# Tuning a minibinder against a Bacillaceae serine hydrolase

The target is a serine hydrolase from Bacillaceae.

Target sequence: MYFINEQHQQNYINLMAEYELKRGSVDRQYEANIYIAAVPYIFDLIDLDKLNKSGGPLYHLMEWDEEKKKHVPAHPGLTGSTTKLLTVGLSLYNGYPTDLDYTYSREFANVIIQAIKIRNNLENAATIFEDSIRDD

Starting binder sequence: NDGAPITEEEFRRYRRELERIEREAEARGDNFRKLAAQGALIILALAREDPSNAAILRRFLRALQN

Predicted complex (target, then binder):
Amino acid sequence: MYFINEQHQQNYINLMAEYELKRGSVDRQYEANIYIAAVPYIFDLIDLDKLNKSGGPLYHLMEWDEEKKKHVPAHPGLTGSTTKLLTVGLSLYNGYPTDLDYTYSREFANVIIQAIKIRNNLENAATIFEDSIRDD
Amino acid sequence: NDGAPITEEEFRRYRRELERIEREAEARGDNFRKLAAQGALIILALAREDPSNAAILRRFLRALQN
Repeated sequence: MYFINEQHQQNYINLMAEYELKRGSVDRQYEANIYIAAVPYIFDLIDLDKLNKSGGPLYHLMEWDEEKKKHVPAHPGLTGSTTKLLTVGLSLYNGYPTDLDYTYSREFANVIIQAIKIRNNLENAATIFEDSIRDD
Repeated sequence: NDGAPITEEEFRRYRRELERIEREAEARGDNFRKLAAQGALIILALAREDPSNAAILRRFLRALQN
């Protein structure tokens, strides 16, 4: 399973525990959302004490857009890059249509691909230590 | 063998297959499969330059075709 760094991995473990989820559970929509929310630049914006677990953690960084009739990213700490990650994470969670932006950094591209693998059950990995992209 | 560098023949074949999967998923409204095909196209571009991505690409393609 790909992680940017150990902080991303630790954040993922913590959020999965918060949601009482096991890797590869039936809640793949939550797991994919949690994986993106665990990215350090995003996780640092989330207040765990205020987290509403009735939805995925990325909703903490969203607001309802009355004109569009949907949730959109809206936290002052978000950048253009992390906003793109949130948009994909929300699409993987609730099915909002979107397209991938091919201008992602290599790091963010790897994050998005891992999240897509989780949501679509395309990785048979229970192992969080075997990501060959970064270690070799 | 999954880790072998992507050949030019493989690159063109995988791109064509992934573009087909993307179009068919979009026509059905299958957002998750569409995103998977698009993600695989991104990995394909990365694997061309860095062989360490080739094994991930081939595993991803096999899963996507099922």

Every structure and outcome here is a computational prediction, with nothing measured in an assay.

## Round 1: L41I

Is this binder improved by L41I? It appears not; predicted binding hardly changes. On the binder's second helix, leucine only grazes the target's Y102, while isoleucine rests against it. These similarly oily side chains seem to serve equally well, and the starting binder remains the best design so far.

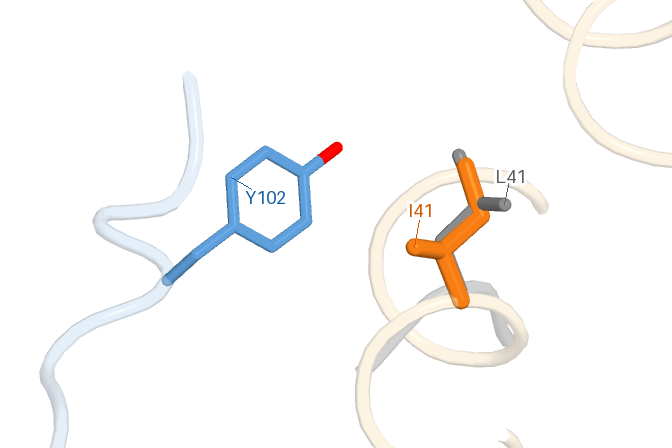
L41I beside target Y102, with the old side chain in gray, the new one in orange and the target in blue. In every panel, a dashed line is a polar contact in that particular model; the text counts only contacts that most of the models share.

## Round 2: L35E+F60V

L35E+F60V: good idea or bad idea for binding? Bad idea; predicted binding drops sharply. The binder's L35, on helix 2, lies against target T98 and L100, while its F60, on helix 3, meets target K117 and L122.

The variant cannot be placed reliably on the target, so its contacts are unknown. Putting a charge in an oily spot and shrinking a large hydrophobic side chain could each do harm. Neither mutation is kept.

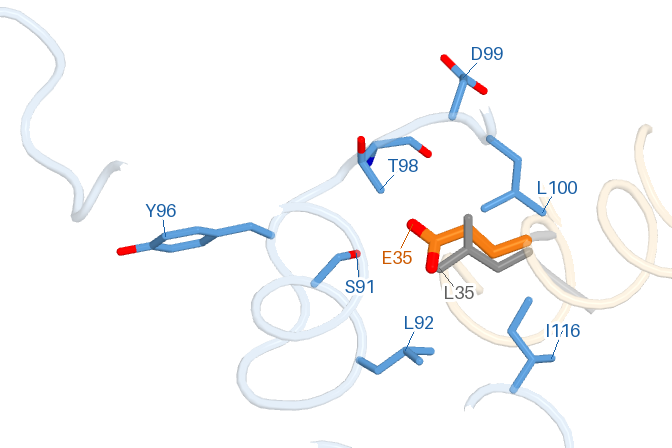
L35E near target L92, T98, D99 and L100, with the variant overlaid on the earlier design's pose.

## Round 3: F32L+I56T

Does F32L+I56T improve binding, or is it a liability? Neither; the pair is predicted to be neutral and is set aside. At binder position 32, on helix 2, leucine keeps phenylalanine's contacts with target L92 and R119 but loses G95. At position 56, on helix 3, both isoleucine and threonine merely brush target K117. The aromatic ring at 32 looks dispensable.

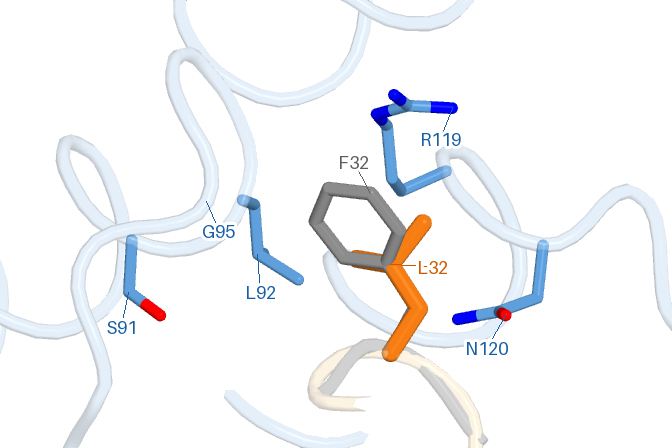
F32L among target L92, G95 and R119.

## Round 4: A63Y

Is the binder any better with A63Y? Apparently not; computed binding stays level, so alanine remains. On helix 3, alanine just reaches target L122, whereas tyrosine presses against target N120 and L122 and hydrogen-bonds to N120. Contacts appear elsewhere too, including a salt bridge from binder E49 to target R106. The contacts do not explain why this brings no benefit.

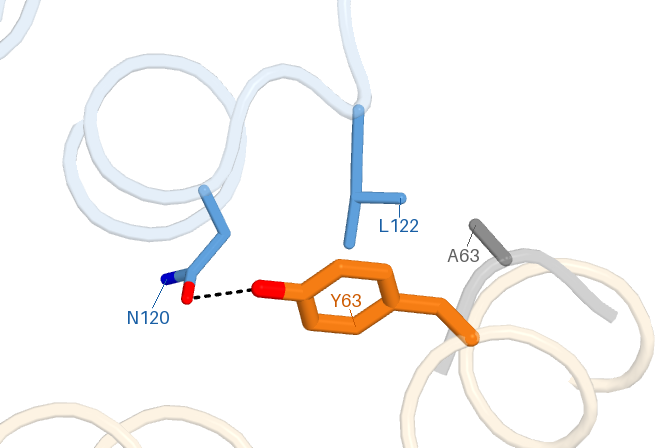
A63Y beside target N120 and L122.

## Round 5: A36S

A36S: good idea or bad? Neither, really; modelled binding holds steady. This helix 2 alanine sits lightly against target I116, N120 and L122, and serine adds a hydrogen bond to N120. Binder F60 also trades target K117 for I116 and N120. A hydroxyl must shed water to bond at an interface, which may cancel the gain. Serine is not adopted.

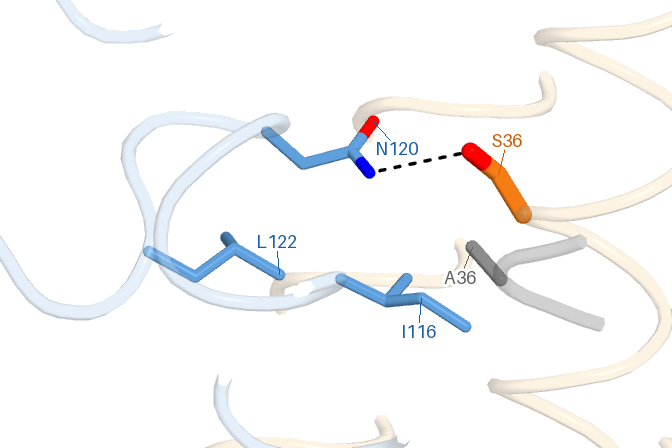
A36S near target I116, N120 and L122.

## Round 6: F60V

Does F60V alone help binding, or is it a liability? It is a predicted liability, so phenylalanine stays. Without the ring that lies against target K117 and L122, the binder has no dependable modelled placement. Valine is probably too short to cover that patch. The loss is smaller than with L35E+F60V, suggesting that L35E does damage of its own.

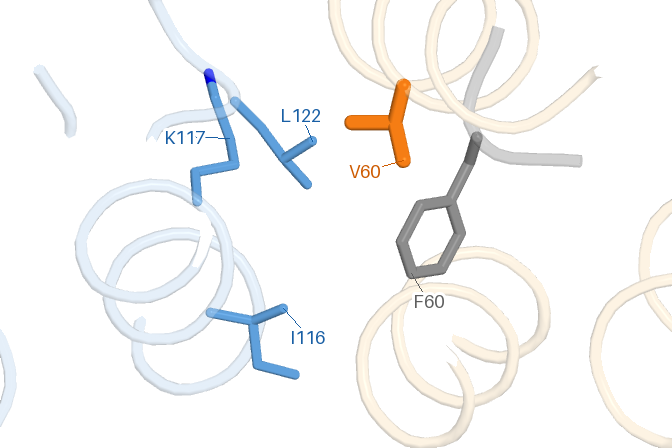
F60V near target I116, K117 and L122.

## Round 7: L64D

Is this binder improved by L64D? It appears not; the prediction is much the same, and leucine stays. Neither side chain makes lasting contact with the target from this spot near the end of helix 3, which may be why a charge is tolerated. Other contacts shuffle: binder L35 gains target L92, for instance, while binder F60 loses target K117.

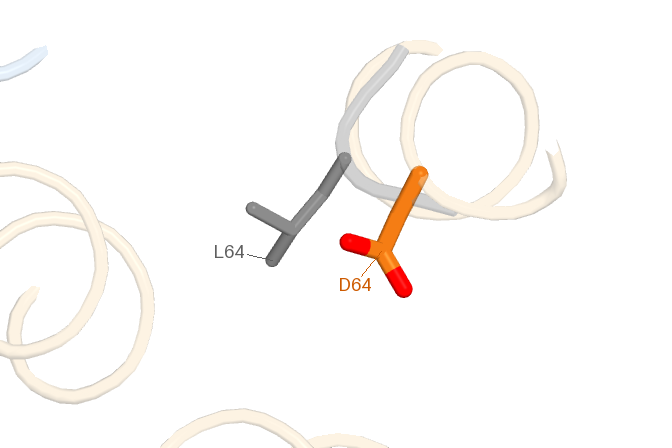
L64D, with the old binder overlaid on the new pose and no target residue close enough to draw.

## Round 8: G39A

How about G39A, good idea or bad? Neither; expected affinity holds steady. Glycine on helix 2 only skims target L100, I113 and I116, and alanine's methyl group settles against I116. There seems to be room for a methyl but little reward for it, so glycine remains.

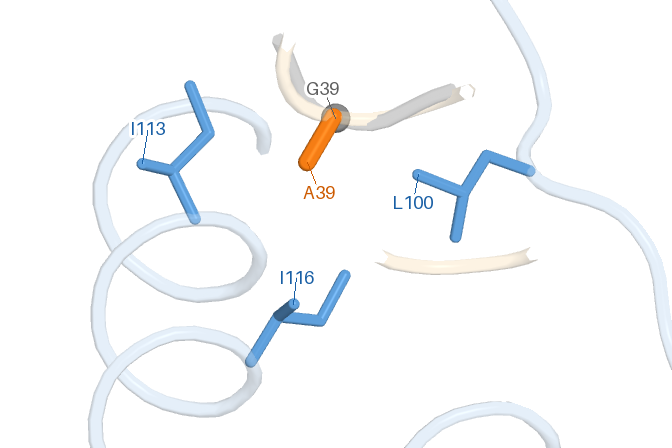
G39A among target L100, I113 and I116.

## Round 9: N53Y

Does N53Y improve binding, or is it a liability? It improves predicted binding and joins the best design so far. On helix 3, asparagine scarcely reaches target R106. Tyrosine lies against R106 and hydrogen-bonds to target N110. Elsewhere, binder L35 gains contact with target L92, and binder I42 with target Y104.

Tyrosine probably suits this polar patch because its ring offers a broad packing surface while carrying a hydroxyl farther than asparagine can reach.

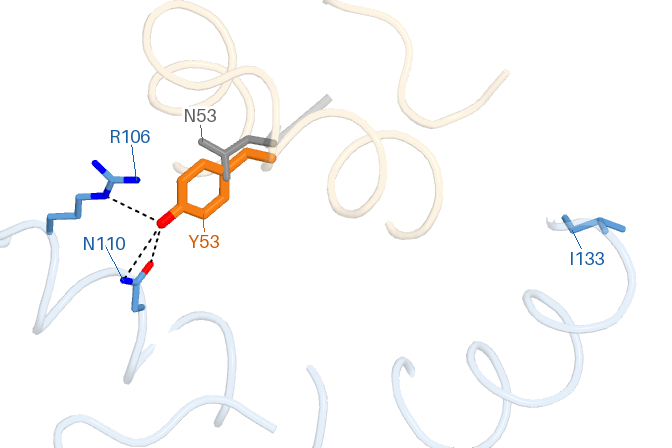
N53Y near target R106, N110 and I133.

## Round 10: F32W

Is the binder improved by F32W? It appears not; predicted binding worsens, and the mutation is dropped. Tryptophan keeps target L92 and R119 but loses G95. So does leucine in round 3, without apparent cost, making bulk the likelier problem. The larger ring may nudge helix 2, since binder L35 loses its packing with target L92, as does binder Q38 with target D99.

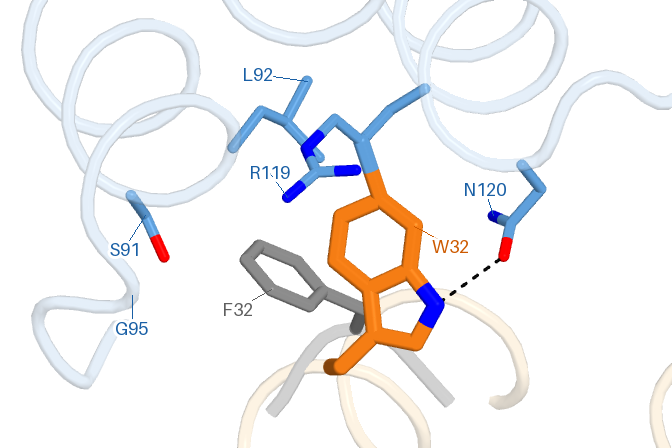
F32W among target L92, G95 and R119.

## Round 11: R59L

R59L: good idea or bad idea for binding? Good idea; predicted affinity rises sharply, and the mutation is carried forward with N53Y. Arginine on helix 3 has no stable partner on the target, while leucine nestles against target L122. Binder F60 also gains target I116, and binder N31 adds a hydrogen bond to the backbone of target T98.

Leucine plausibly extends the hydrophobic patch around binder F60. Removing a positive charge near target K117 may help as well.

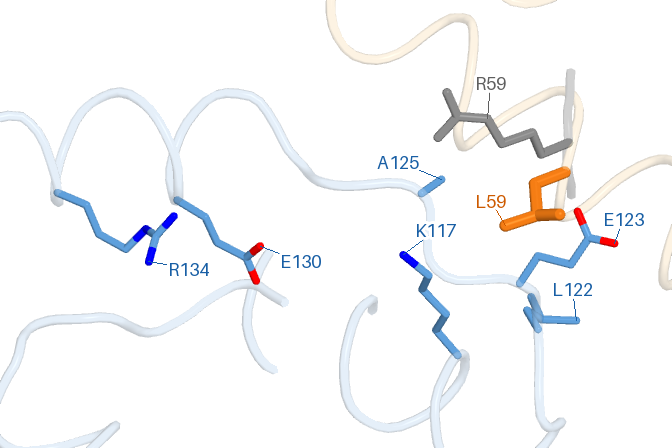
R59L with nearby target residues, including K117, L122 and E123.

## Round 12: F60W

Does F60W strengthen binding, or is it a liability? It is a liability in the prediction and is not kept. Tryptophan touches the same target residues as phenylalanine now does: I113, I116, K117 and L122. However, binder L59 loses target L122, perhaps crowded out by the bigger ring. With valine also faring worse, phenylalanine seems the best fit of the sizes tried.

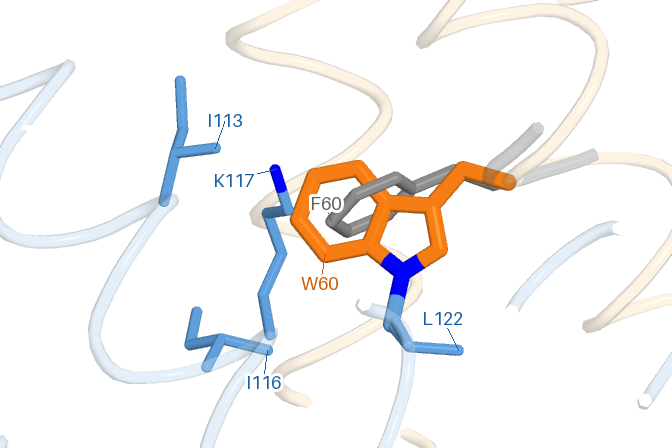
F60W against target I113, I116, K117 and L122, with the old binder overlaid on the new pose.

## Round 13: L35H+I42M

Is this binder improved by L35H+I42M? It appears not; modelled binding gets much worse. Both helix 2 positions change partners. Binder residue 35 leaves target T98 and L100 for S91 and L92, hydrogen-bonding to S91, while binder N31 loses its own bond to that serine. Binder residue 42 leaves target L100, Y102 and Y104 for T103, A109, I112 and I113.

Losing the hydrophobic grip on the target loop around L100 is a likely cause, though the blame cannot be divided. Both mutations are discarded.

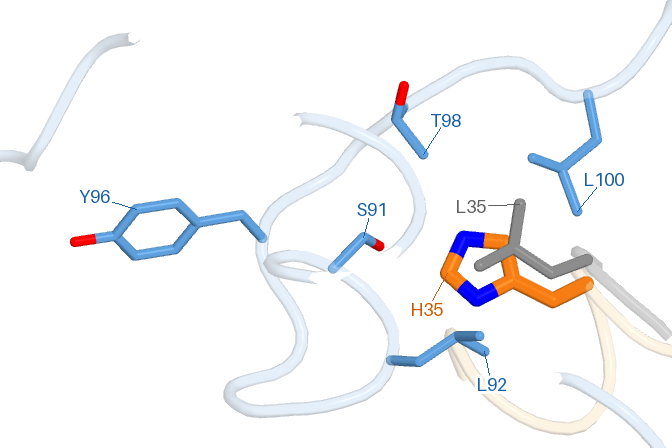
L35H near target S91, L92, T98 and L100.

## Round 14: L35G+I42T

L35G+I42T: good idea or bad? Bad idea; computed binding falls steeply, and the pair is rejected. Binder L35 and I42 normally cover target T98, L100, Y102 and Y104, but this variant yields no trustworthy arrangement to inspect. Glycine removes a side chain and can loosen a helix, while threonine is smaller and more polar than isoleucine. Either could undermine packing on the loop.

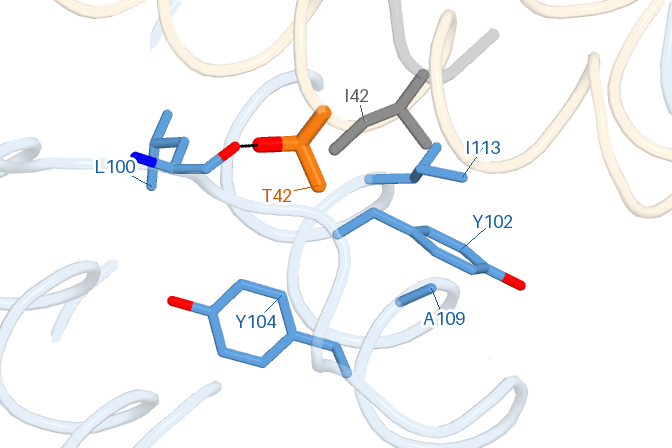
I42T near target L100, Y102 and Y104.

## Round 15: L46V

Does L46V improve binding, or is it a liability? It is a predicted liability, so leucine stays. On helix 2, leucine lightly touches target R106 and I113, while valine sits more firmly against R106. These contacts do not explain the decline, although valine's weaker preference for helices might contribute.

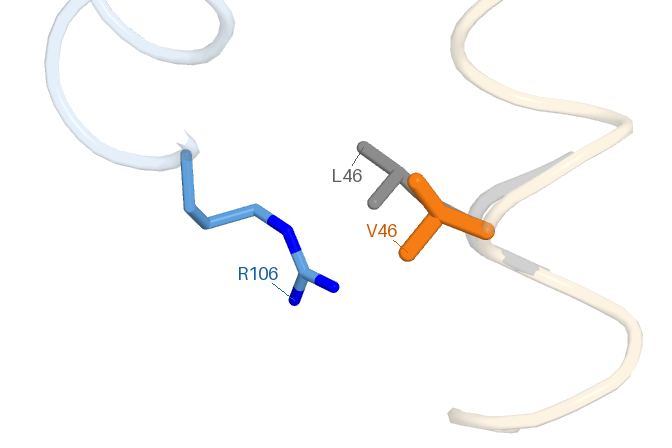
L46V beside target R106, with the old binder overlaid on the new pose.

## Round 16: Y53H

Is the binder better with Y53H? Apparently not; predicted binding is far weaker, and tyrosine is retained. In the best design so far, it hydrogen-bonds to target N110 and leans on target F129. Histidine only grazes N110. The salt bridge from binder D50 to target R106 also disappears, as does the contact between binder F60 and target I113. Like asparagine, histidine may be too short for this spot.

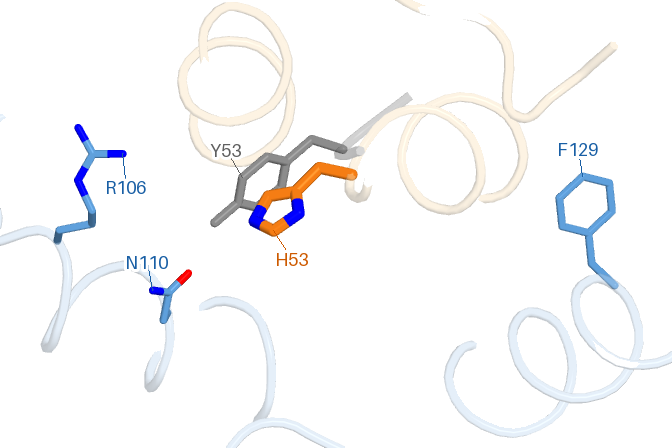
Y53H near target R106, N110 and F129.

## Round 17: E26R+F32L

E26R+F32L: good idea or bad idea for binding? Good idea; predicted affinity rises, and both mutations enter the best design so far. On helix 1, binder E26 holds a negative charge near the target's equally negative D99. Arginine replaces that repulsion with a salt bridge. Binder L32 again keeps target L92 and R119 while giving up G95, and binder N31 loses its bond to the backbone of target T98.

The charge reversal is an appealing explanation, but neither mutation is tested alone, so the gain belongs to the pair.

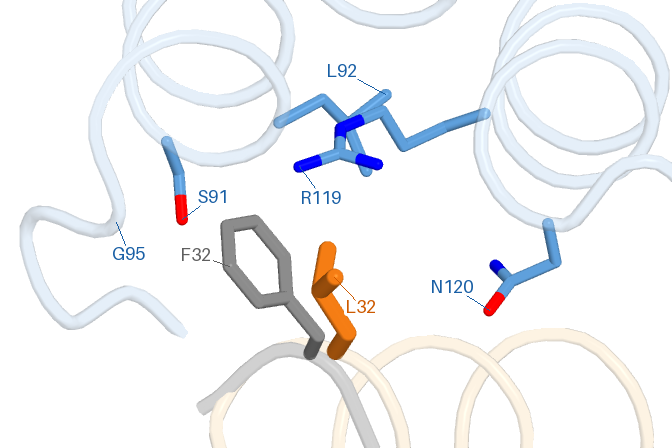
F32L with target L92, G95 and R119 nearby.

## Round 18: R26K

Does R26K improve binding, or is it a liability? Neither; it is computed to be neutral, and arginine stays. Lysine keeps the positive charge but makes no lasting contact with target D99. The salt bridge itself therefore seems optional, and avoiding a negative charge here, or simply having a positive one nearby, may be enough.

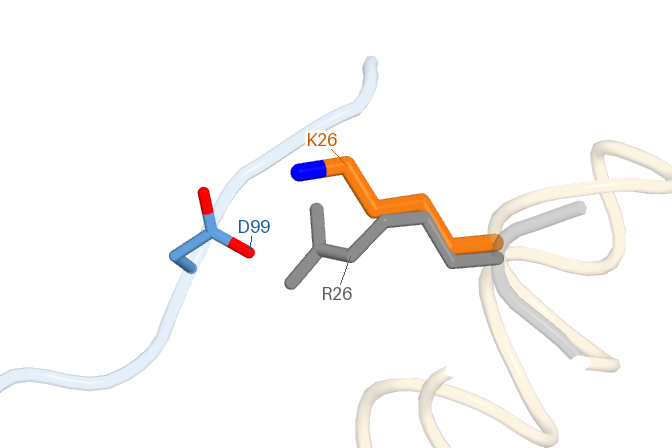
R26K beside target D99.

## E26R+F32L+N53Y+R59L

The best design overall carries these mutations and is predicted to bind far better than the starting binder.

Final sequence: NDGAPITEEEFRRYRRELERIEREARARGDNLRKLAAQGALIILALAREDPSYAAILRLFLRALQN

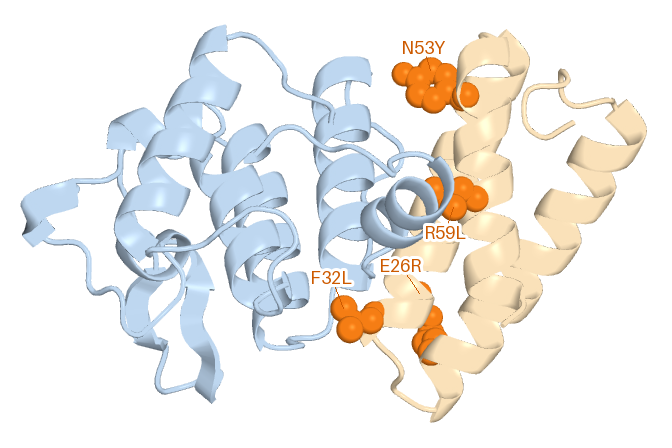
The final complex, with the target in pale blue, the binder in pale orange and the side chains of E26R+F32L+N53Y+R59L as orange spheres.

## What this target wants from a binder

The predictions favor hydrophobic side chains along binder helix 2: L35 and I42 against the target loop around L100, and I43 against target I113. Polar contacts accompany them, from binder N31 to target S91 and Y96, and from binder K34 and Q38 to the target stretch from T98 to L100, though these positions are never varied.

On helix 3, they favor leucine at 59 and phenylalanine at 60, which together cover target I113, I116, K117 and L122. Binder position 53 does best with tyrosine, long enough to hydrogen-bond to target N110. On helix 1, arginine or lysine at 26 suits the neighborhood of target D99, at least alongside leucine at binder position 32.

The predictions argue against tryptophan at binder positions 32 and 60, valine at 46 and 60, and histidine at 53. Every variant that replaces binder L35 also fares much worse, though always with another mutation present. Extra contacts alone are no guarantee: those added at binder positions 36, 39, 41 and 63 leave predicted binding about where it was.